Interface mutations in a nanobody directed at an actinomycete Activator of Hsp90 ATPase 1 family protein

The starting design is a 114-residue nanobody that sits against a helix and neighbouring strands and loops of its target, an Activator of Hsp90 ATPase 1 family protein from Actinomycetes. All structures are computed models, and binding effects are predicted from them rather than measured.

Target sequence: MSATPGLTKDAGWELGVRRTVPVPLDAVWDYLLGDGLALWLGAAELGTRKGDAYVTGQGVRGELRSRTERVRVRLTWRPPDSTHDSTLQITVSPAATGTTIGIHQERLASAFERELMLAHWREVAERIAVALSPG

Starting design: QVQLVESGGGLVQAEGSLRLSCLVSGDTSGVEELGWYRQAPGKQREFVARILYGIFPKYADSVRGRFTISKDNSKKTLYLQMGSLQPEDTAVYYCRLEKETDYWGQGTQVTVSS

Here is the predicted structure of the unmutated complex.
Amino acid sequence: MSATPGLTKDAGWELGVRRTVPVPLDAVWDYLLGDGLALWLGAAELGTRKGDAYVTGQGVRGELRSRTERVRVRLTWRPPDSTHDSTLQITVSPAATGTTIGIHQERLASAFERELMLAHWREVAERIAVALSPG
Amino acid sequence: QVQLVESGGGLVQAEGSLRLSCLVSGDTSGVEELGWYRQAPGKQREFVARILYGIFPKYADSVRGRFTISKDNSKKTLYLQMGSLQPEDTAVYYCRLEKETDYWGQGTQVTVSS
């Protein structure tokens, strides 16, 4: 047992949340970068180029690090009360029953922050799945 | 250390509104989750609402749509706006901060009459 779960020496504390939804990948991606942006990031215009800054209506700020259409988006992420930046990544990938959405966050400051963020992103993933449900 | 002081409770008629305040003092920098809990007579303390980083709220099902949690960072104050109040909302309401250790206020009484 040589590693603490969620901690790496290069990325600090990190987490991952995955949720598979019975929705085609293109539809999931279009939602996440369209109407669904408000659910996981906040109301903002998110650019397409590395270094494009964003500020959400709730005061989350950061910069786009990379965006590969229908694959992943990475951005720095700093909410109003935080004293540090973290890095957030959203991915989509094919699954047997639809599409797997991945939420990864790194550069968390502590195990305590990781626990809070893990609960938060699990709730967000659930809300995304509900919003994508047919019906 | 952290101190939490609630205020704004009182007696209100059913369908009425109240705004609770929780003044937060001490070291509140960094990661924190602020929330409201309540305890009715003869019942266990229950979750009402919480807010993470001052911008990510969550609500108990029983209050969703009627209550709004918010934080004013300049005043170091957590709010709970309670609307459409019903007699079953009668309880002592507690402010909670979870930072590494739980901190609780002393509570403020809300009484809803029919």
């Amino acid at each position: 047992m040589s590693a603490t779960p969620g901690l790496t020496k290069d990325a600090g504390w990190e987490l991952g949340v995955r949720r598979t939804v019975p929705v085609p990948l293109d539809a999931v991606w279009d939602y996440l970068l369209g109407d669904g942006l408000a659910l996981w990031l906040g109301a903002a215009e998110l650019g397409t180029r590395k270094g494009d800054a964003y500020v959400t209506g709730q005061g989350v700020r950061g910069e786009l690090r990379s965006r590969t259409e229908r694959v992943r988006v990475r951005l720095t992420w700093r909410p109003p009360d935080s004293t540090h930046d973290s890095t957030l990544q959203i991915t989509v990938s094919p699954a047997a029953t639809g599409t797997t959405i991945g939420i990864h966050q790194e550069r968390l400051a502590s195990a305590f922050e990781r626990e809070l963020m893990l609960a938060h992103w699990r709730e967000v993933a659930e809300r995304i799945a509900v919003a994508l449900s047919p019906g | 250390q952290v101190q939490l002081v609630e205020s704004g409770g009182g007696l209100v008629q059913a369908e009425g509104s109240l705004r609770l305040s929780c003044l937060v003092s001490g070291d509140t920098s960094g990661v924190e989750e602020l929330g409201w809990y309540r305890q009715a007579p003869g019942k266990q303390r229950e979750f009402v609402a919480r807010i993470l980083y001052g911008i990510f709220p969550k609500y108990a099902d029983s209050v969703r749509g009627r209550f709004t949690i918010s934080k004013d960072n300049s005043k170091k104050t957590l709010y709970l706006q309670m609307g459409s109040l019903q007699p079953e909302d009668t309880a002592v309401y507690y402010c909670r901060l979870e930072k590494e250790t739980d901190y609780w206020g002393q509570g403020t009484q809300v009484t809803v009459s029919s």

Numbering is sequential along each chain and follows no antibody scheme. CDR2 supplies much of the interface: binder Y53 lies against target W77, P79, S82 and M117, with binder L52, I55 and F56 alongside. CDR1 and CDR3 meet the target helix at F112, E113 and L116. Binder R50 and K58 form salt bridges with target E123, while framework K71 and N73 engage target D81. Each design is made from the best so far, called the parent.

1. Together, G54→S and F56→Y in CDR2 are expected to strengthen the complex. Glycine has no steady contact, whereas serine hydrogen-bonds to target D81. Tyrosine keeps phenylalanine's contacts with target W77 and H120, although binder L52 loses target L116. The new hydrogen bond is a plausible cause, but neither mutation is isolated. Both are carried forward.

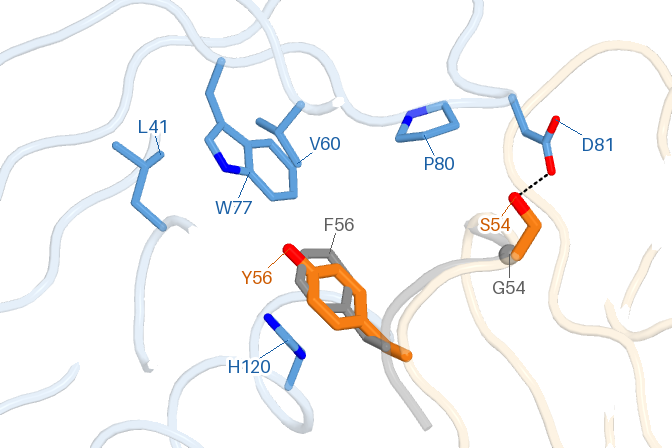
G54→S and F56→Y near target W77, D81 and H120, with old side chains gray, new ones orange and target residues blue. Here and below, any dashes link polar atoms that lie close in one sampled model; the text counts only contacts that most of the models share.

2. With V31→D in CDR1 and I55→V in CDR2, predicted binding deteriorates sharply relative to the parent. Binder V31 rests against target E113, so aspartate brings two negative charges together. V55 retains target Q58 and P80 and adds V60, and binder K58 gains contact with target E123. Repulsion probably contributes, though the smaller residue at 55 may too.

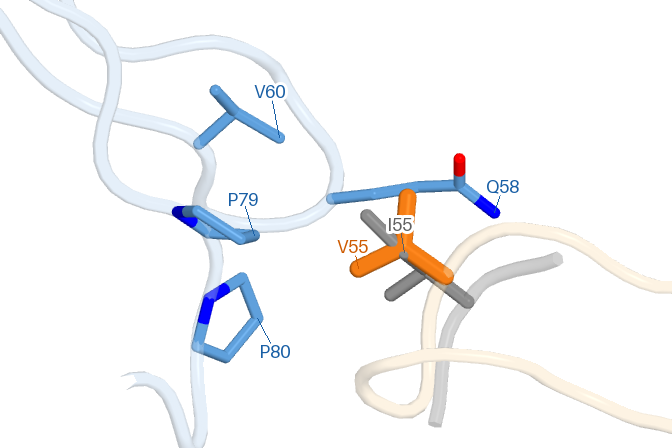
I55→V beside target Q58, V60 and P80.

3. If L52→V and Y56→W are engineered into CDR2, the target is predicted to find the binder a looser partner. Leucine lies against target M117, whereas valine only grazes L116 and M117. Tryptophan adds target V60 and P79 to tyrosine's contacts. The pose shifts: despite new hydrogen bonds, binder Y53 loses target W77 and D81, and target E113 loses binder V31 while nearing the like-charged binder E32. The altered side-chain sizes may unseat the loop.

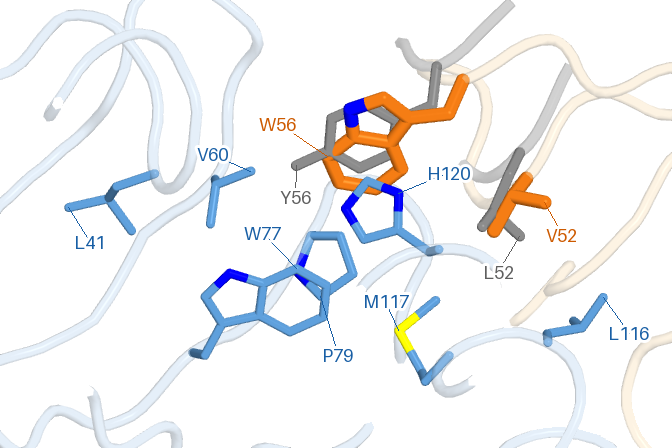
L52→V and Y56→W among target V60, W77, M117 and H120.

4. Introducing Y53→F in CDR2 and K99→S in CDR3 greatly decreases predicted affinity. In the parent, Y53 contacts target W77, P79, D81, S82 and M117 and hydrogen-bonds to E113, while binder K99 brushes target F112. The variant cannot be placed reliably, so contacts cannot show which mutation is responsible.

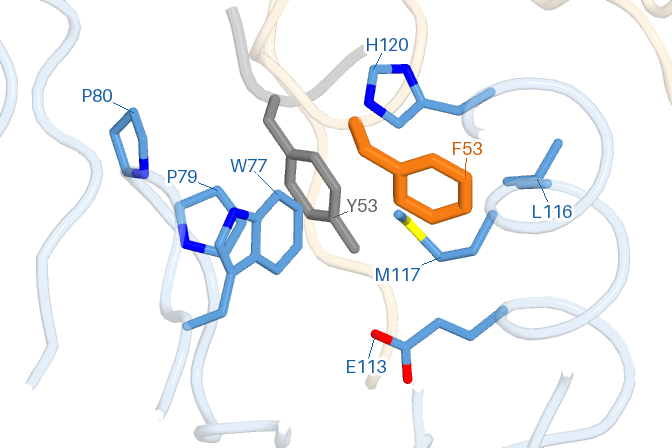
Y53→F near target W77, P79, E113 and M117.

5. In this model, Y53→M alone appears to leave the binder far worse at binding, with no dependable pose. Methionine is hydrophobic but flexible, and probably cannot replace a flat ring that spans the target's P79 loop and its helix at M117.

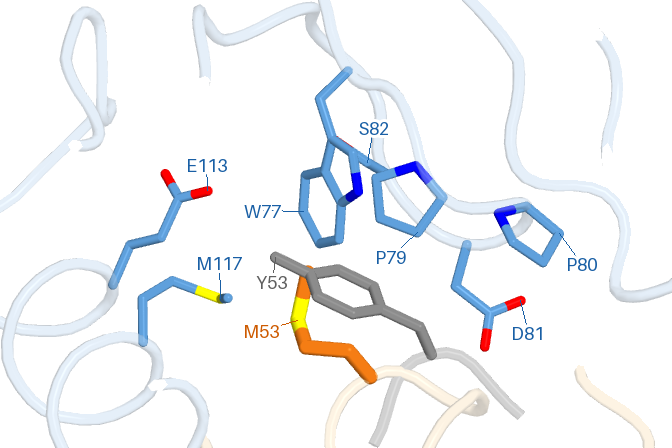
Y53→M near target W77, P79, S82 and M117.

6. The pair Y53→I and K99→Y is expected to weaken the complex greatly. A branched aliphatic group replaces the ring at 53, and a bulky ring replaces the lysine skirting target F112. No reliable pose emerges. Lost aromatic packing at 53 is a reasonable inference, although the effects cannot be separated.

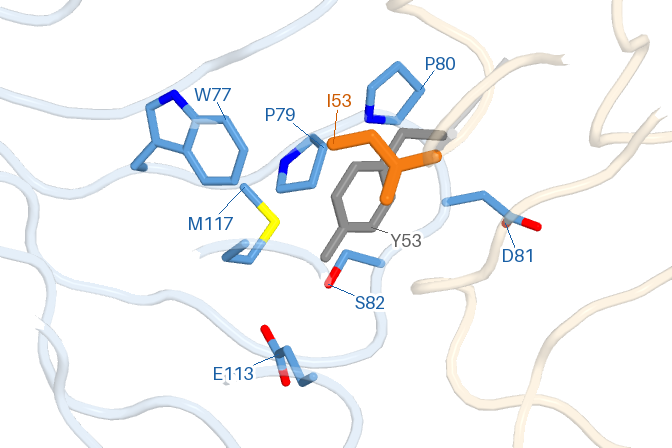
Y53→I near target W77, P79, D81 and M117.

7. For E32→N in CDR1, predicted binding improves relative to the parent. Glutamate makes no stable contact, and asparagine only lightly touches target F112 and L116, so packing explains little. Removing a negative charge near the acidic target E113 may be the benefit. N32 is carried forward.

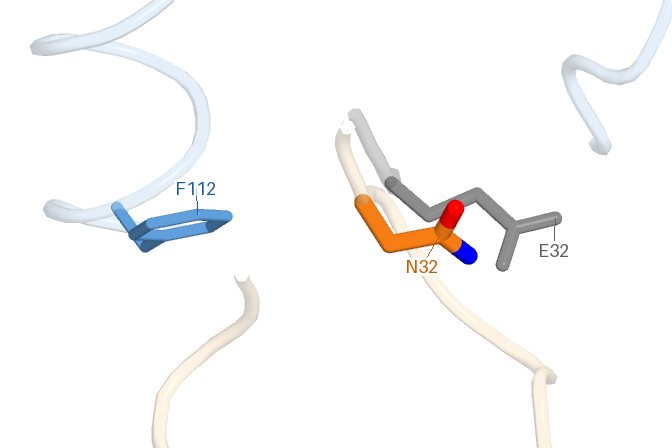
E32→N beside target F112.

8. If Y53→L is built into this new parent, the model predicts a much looser partner for the target. Tyrosine's broad contact, including target W77, P79 and M117, gives way to an uncertain pose. Hydrophobicity alone seems insufficient here.

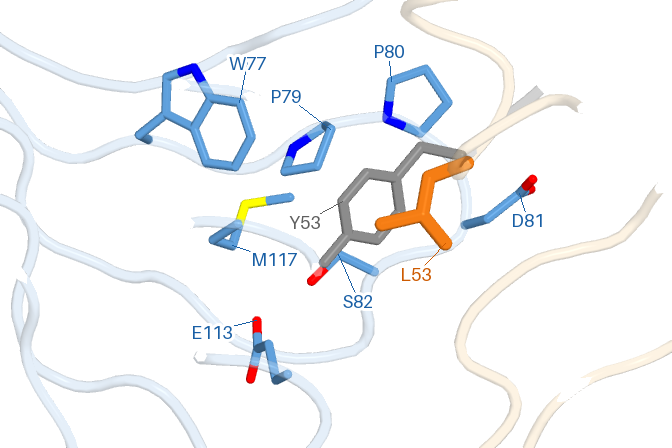
Y53→L, laid onto the parent's pose, near target W77, P79 and M117.

9. Introducing Y53→V and S54→R lowers predicted affinity steeply. The design gives up both the ring against target W77 and the serine that bonds to target D81. Arginine could in principle pair with that aspartate, but there is no trustworthy pose to support this.

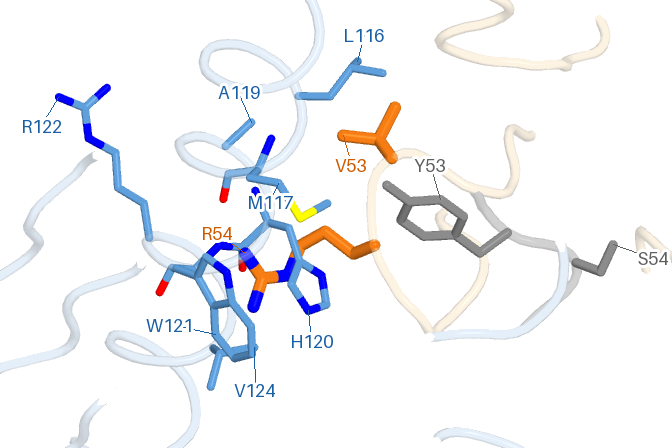
Y53→V and S54→R, laid onto the parent's pose, with target L116, M117 and H120.

10. In the model, Y56→P and K58→F in CDR2 appear to make binding far worse. The parent's Y56 lies against target W77 and H120, and its K58 just reaches target E123; the variant's placement is unresolved. Proline removes an aromatic surface and constrains the backbone, while phenylalanine removes a complementary charge. Either could matter.

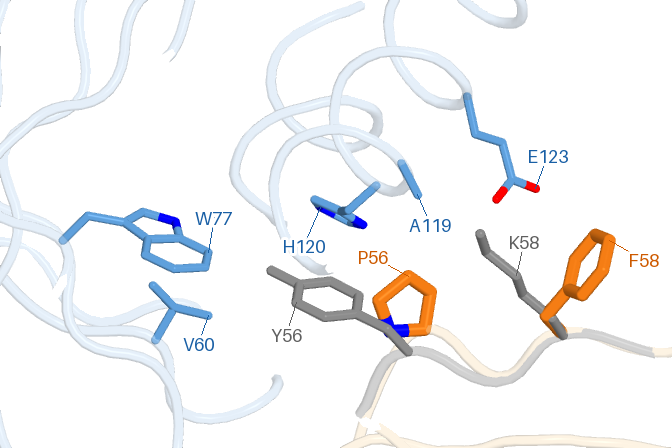
Y56→P and K58→F, laid onto the parent's pose, near target W77, H120 and E123.

11. K99→V in CDR3 is expected to weaken the complex. Both side chains make only glancing contact with target F112, so the contacts do not explain the loss. Lysine's charge may suit the acidic target helix.

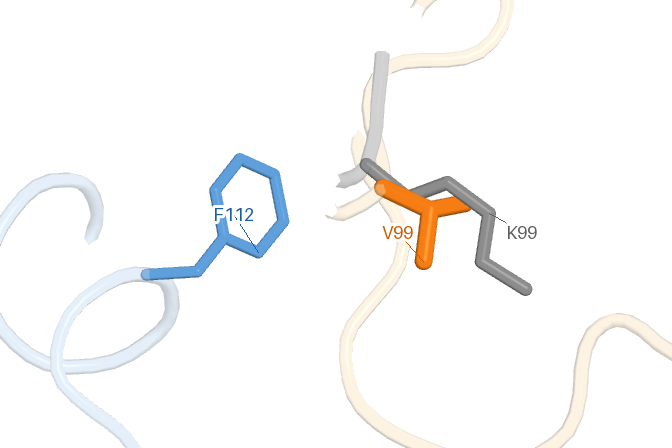
K99→V beside target F112.

12. With E33→V in CDR1 and E98→R in CDR3, computed binding improves over the parent. Valine settles against target L116, which glutamate only grazes, and arginine preserves the contact with target F112. Better hydrophobic packing and less negative charge near target E113 and E115 could both help. Both mutations are carried forward.

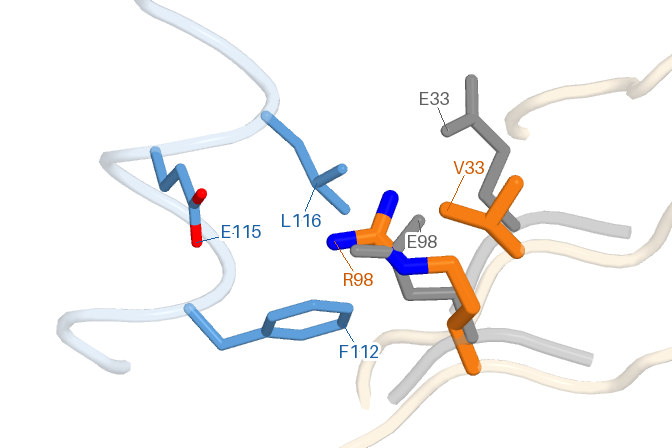
E33→V and E98→R near target F112, E115 and L116.

13. If Y53→F alone is engineered into this parent, the target is predicted to find it about as tight a partner. Phenylalanine keeps the ring's packing but loses the hydrogen bond to target E113, and binder L52 loses target M117. The ring therefore seems more important than the hydroxyl. The loss in design 4 may reflect K99→S or the different parent. Y53 is retained.

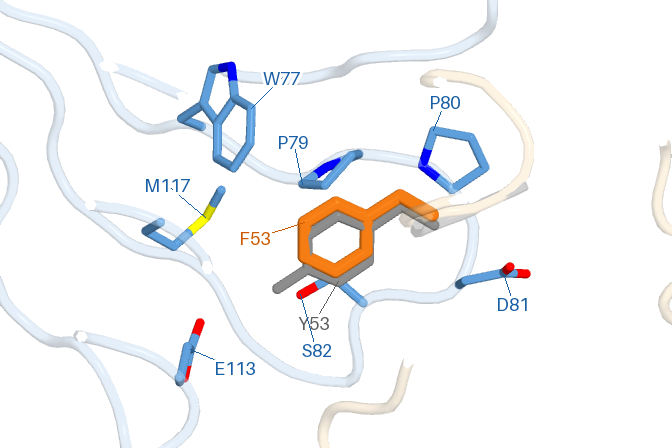
Y53→F among target W77, P79, E113 and M117.

14. Introducing I55→V and Y56→F decreases modelled affinity. Position 55 still meets target Q58 and P80, position 56 still meets target W77 and H120, and binder R50 and K58 gain contacts with target E123. These contacts do not account for the decline, which may reflect a subtler loss of fit.

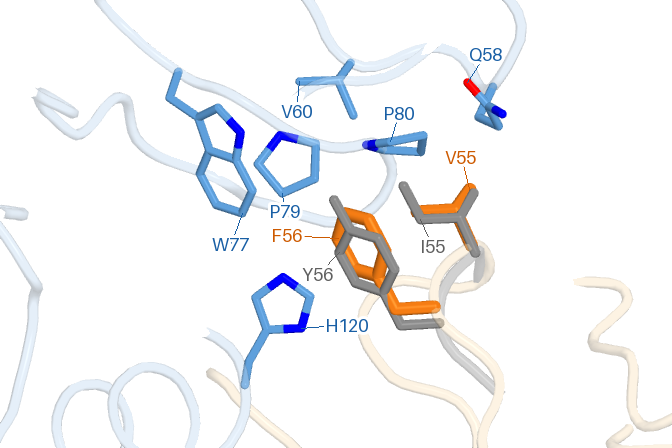
I55→V and Y56→F near target Q58, W77, P80 and H120.

15. In this model, V33→E and I55→V appear to leave the binder worse at binding. Glutamate keeps the contact with target L116 but places a charge against that nonpolar side chain. V55 adds target V60, and binder L52 and S54 gain contacts with target H120 and D81, respectively. Every design containing V55 fares worse, though always with a second mutation that could be responsible.

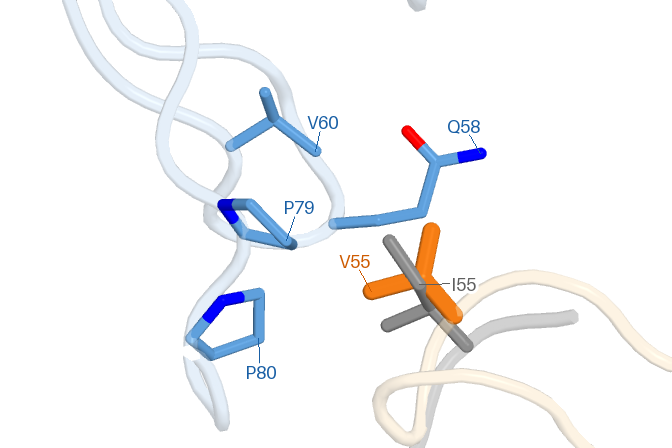
I55→V near target Q58, V60, P79 and P80.

16. I55→Q is expected to weaken the complex severely. Glutamine keeps target Q58 but loses P80, and a new contact between binder L52 and target H120 does not compensate. The proline's nonpolar ring probably favors a hydrophobic neighbour.

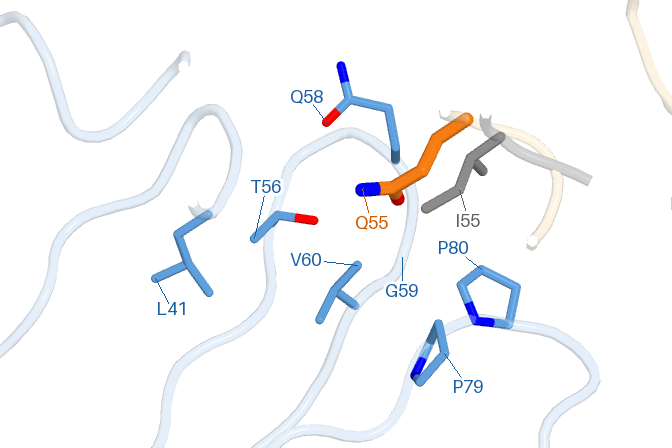
I55→Q near target Q58, V60 and P80.

17. For V31→Y in CDR1, predicted binding deteriorates relative to the parent. Tyrosine retains target F112 and E113 and adds L116, while binder L52 trades target M117 for L116. The larger ring may disturb neighbouring packing despite its added contact.

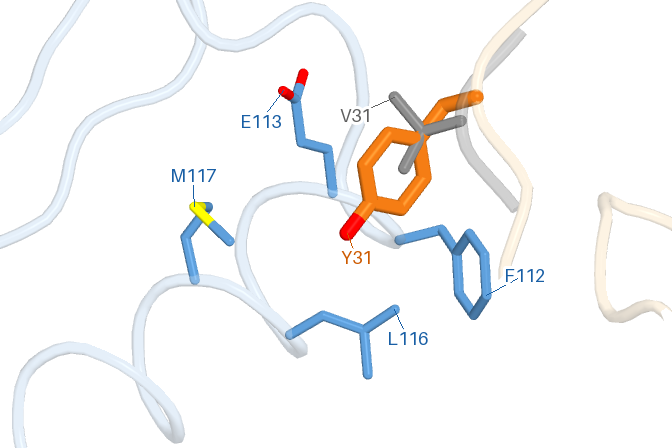
V31→Y near target F112, E113, L116 and M117.

Design 12 is the best overall and is predicted to bind far better than the start, with a confidently modelled interface. It carries E32→N, E33→V, G54→S, F56→Y and E98→R.

Final design: QVQLVESGGGLVQAEGSLRLSCLVSGDTSGVNVLGWYRQAPGKQREFVARILYSIYPKYADSVRGRFTISKDNSKKTLYLQMGSLQPEDTAVYYCRLRKETDYWGQGTQVTVSS

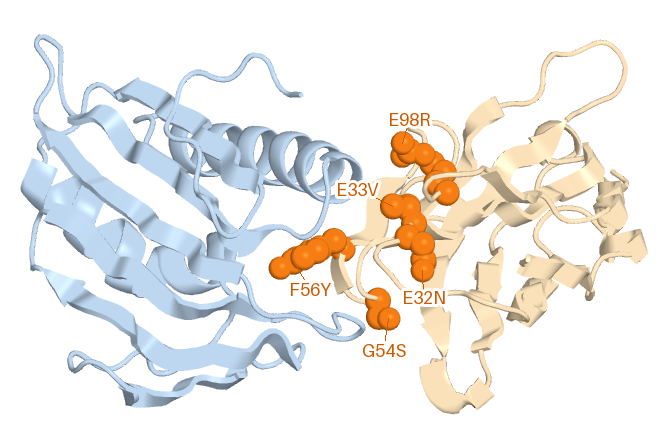
The final complex, with the target pale blue, the binder pale orange and side chains that differ from the start as orange spheres.

The predictions favor an interface built around CDR2. Binder position 53 needs an aromatic ring, tyrosine or, in the final background, phenylalanine, against target W77, P79 and M117. Position 55 prefers isoleucine against target P80. Binder S54 and Y56, favored as a pair, supply a hydrogen bond to target D81 and a ring against target W77 and H120. Binder L52 rests on target M117, and polar contacts join binder K58 to target E123 and binder K71 and N73 to target D81.

Along the target helix from F112 to L116, the predictions favor compact hydrophobic residues at binder positions 31 and 33, a neutral residue at 32 and basic residues at 98 and 99, although 33 and 98 are never changed alone. They disfavor nonaromatic residues at 53, glutamine at 55, tyrosine at 31 and acidic side chains near target E113. Paired mutations also suggest caution about shortening 52 or 55, or placing tryptophan or proline at 56.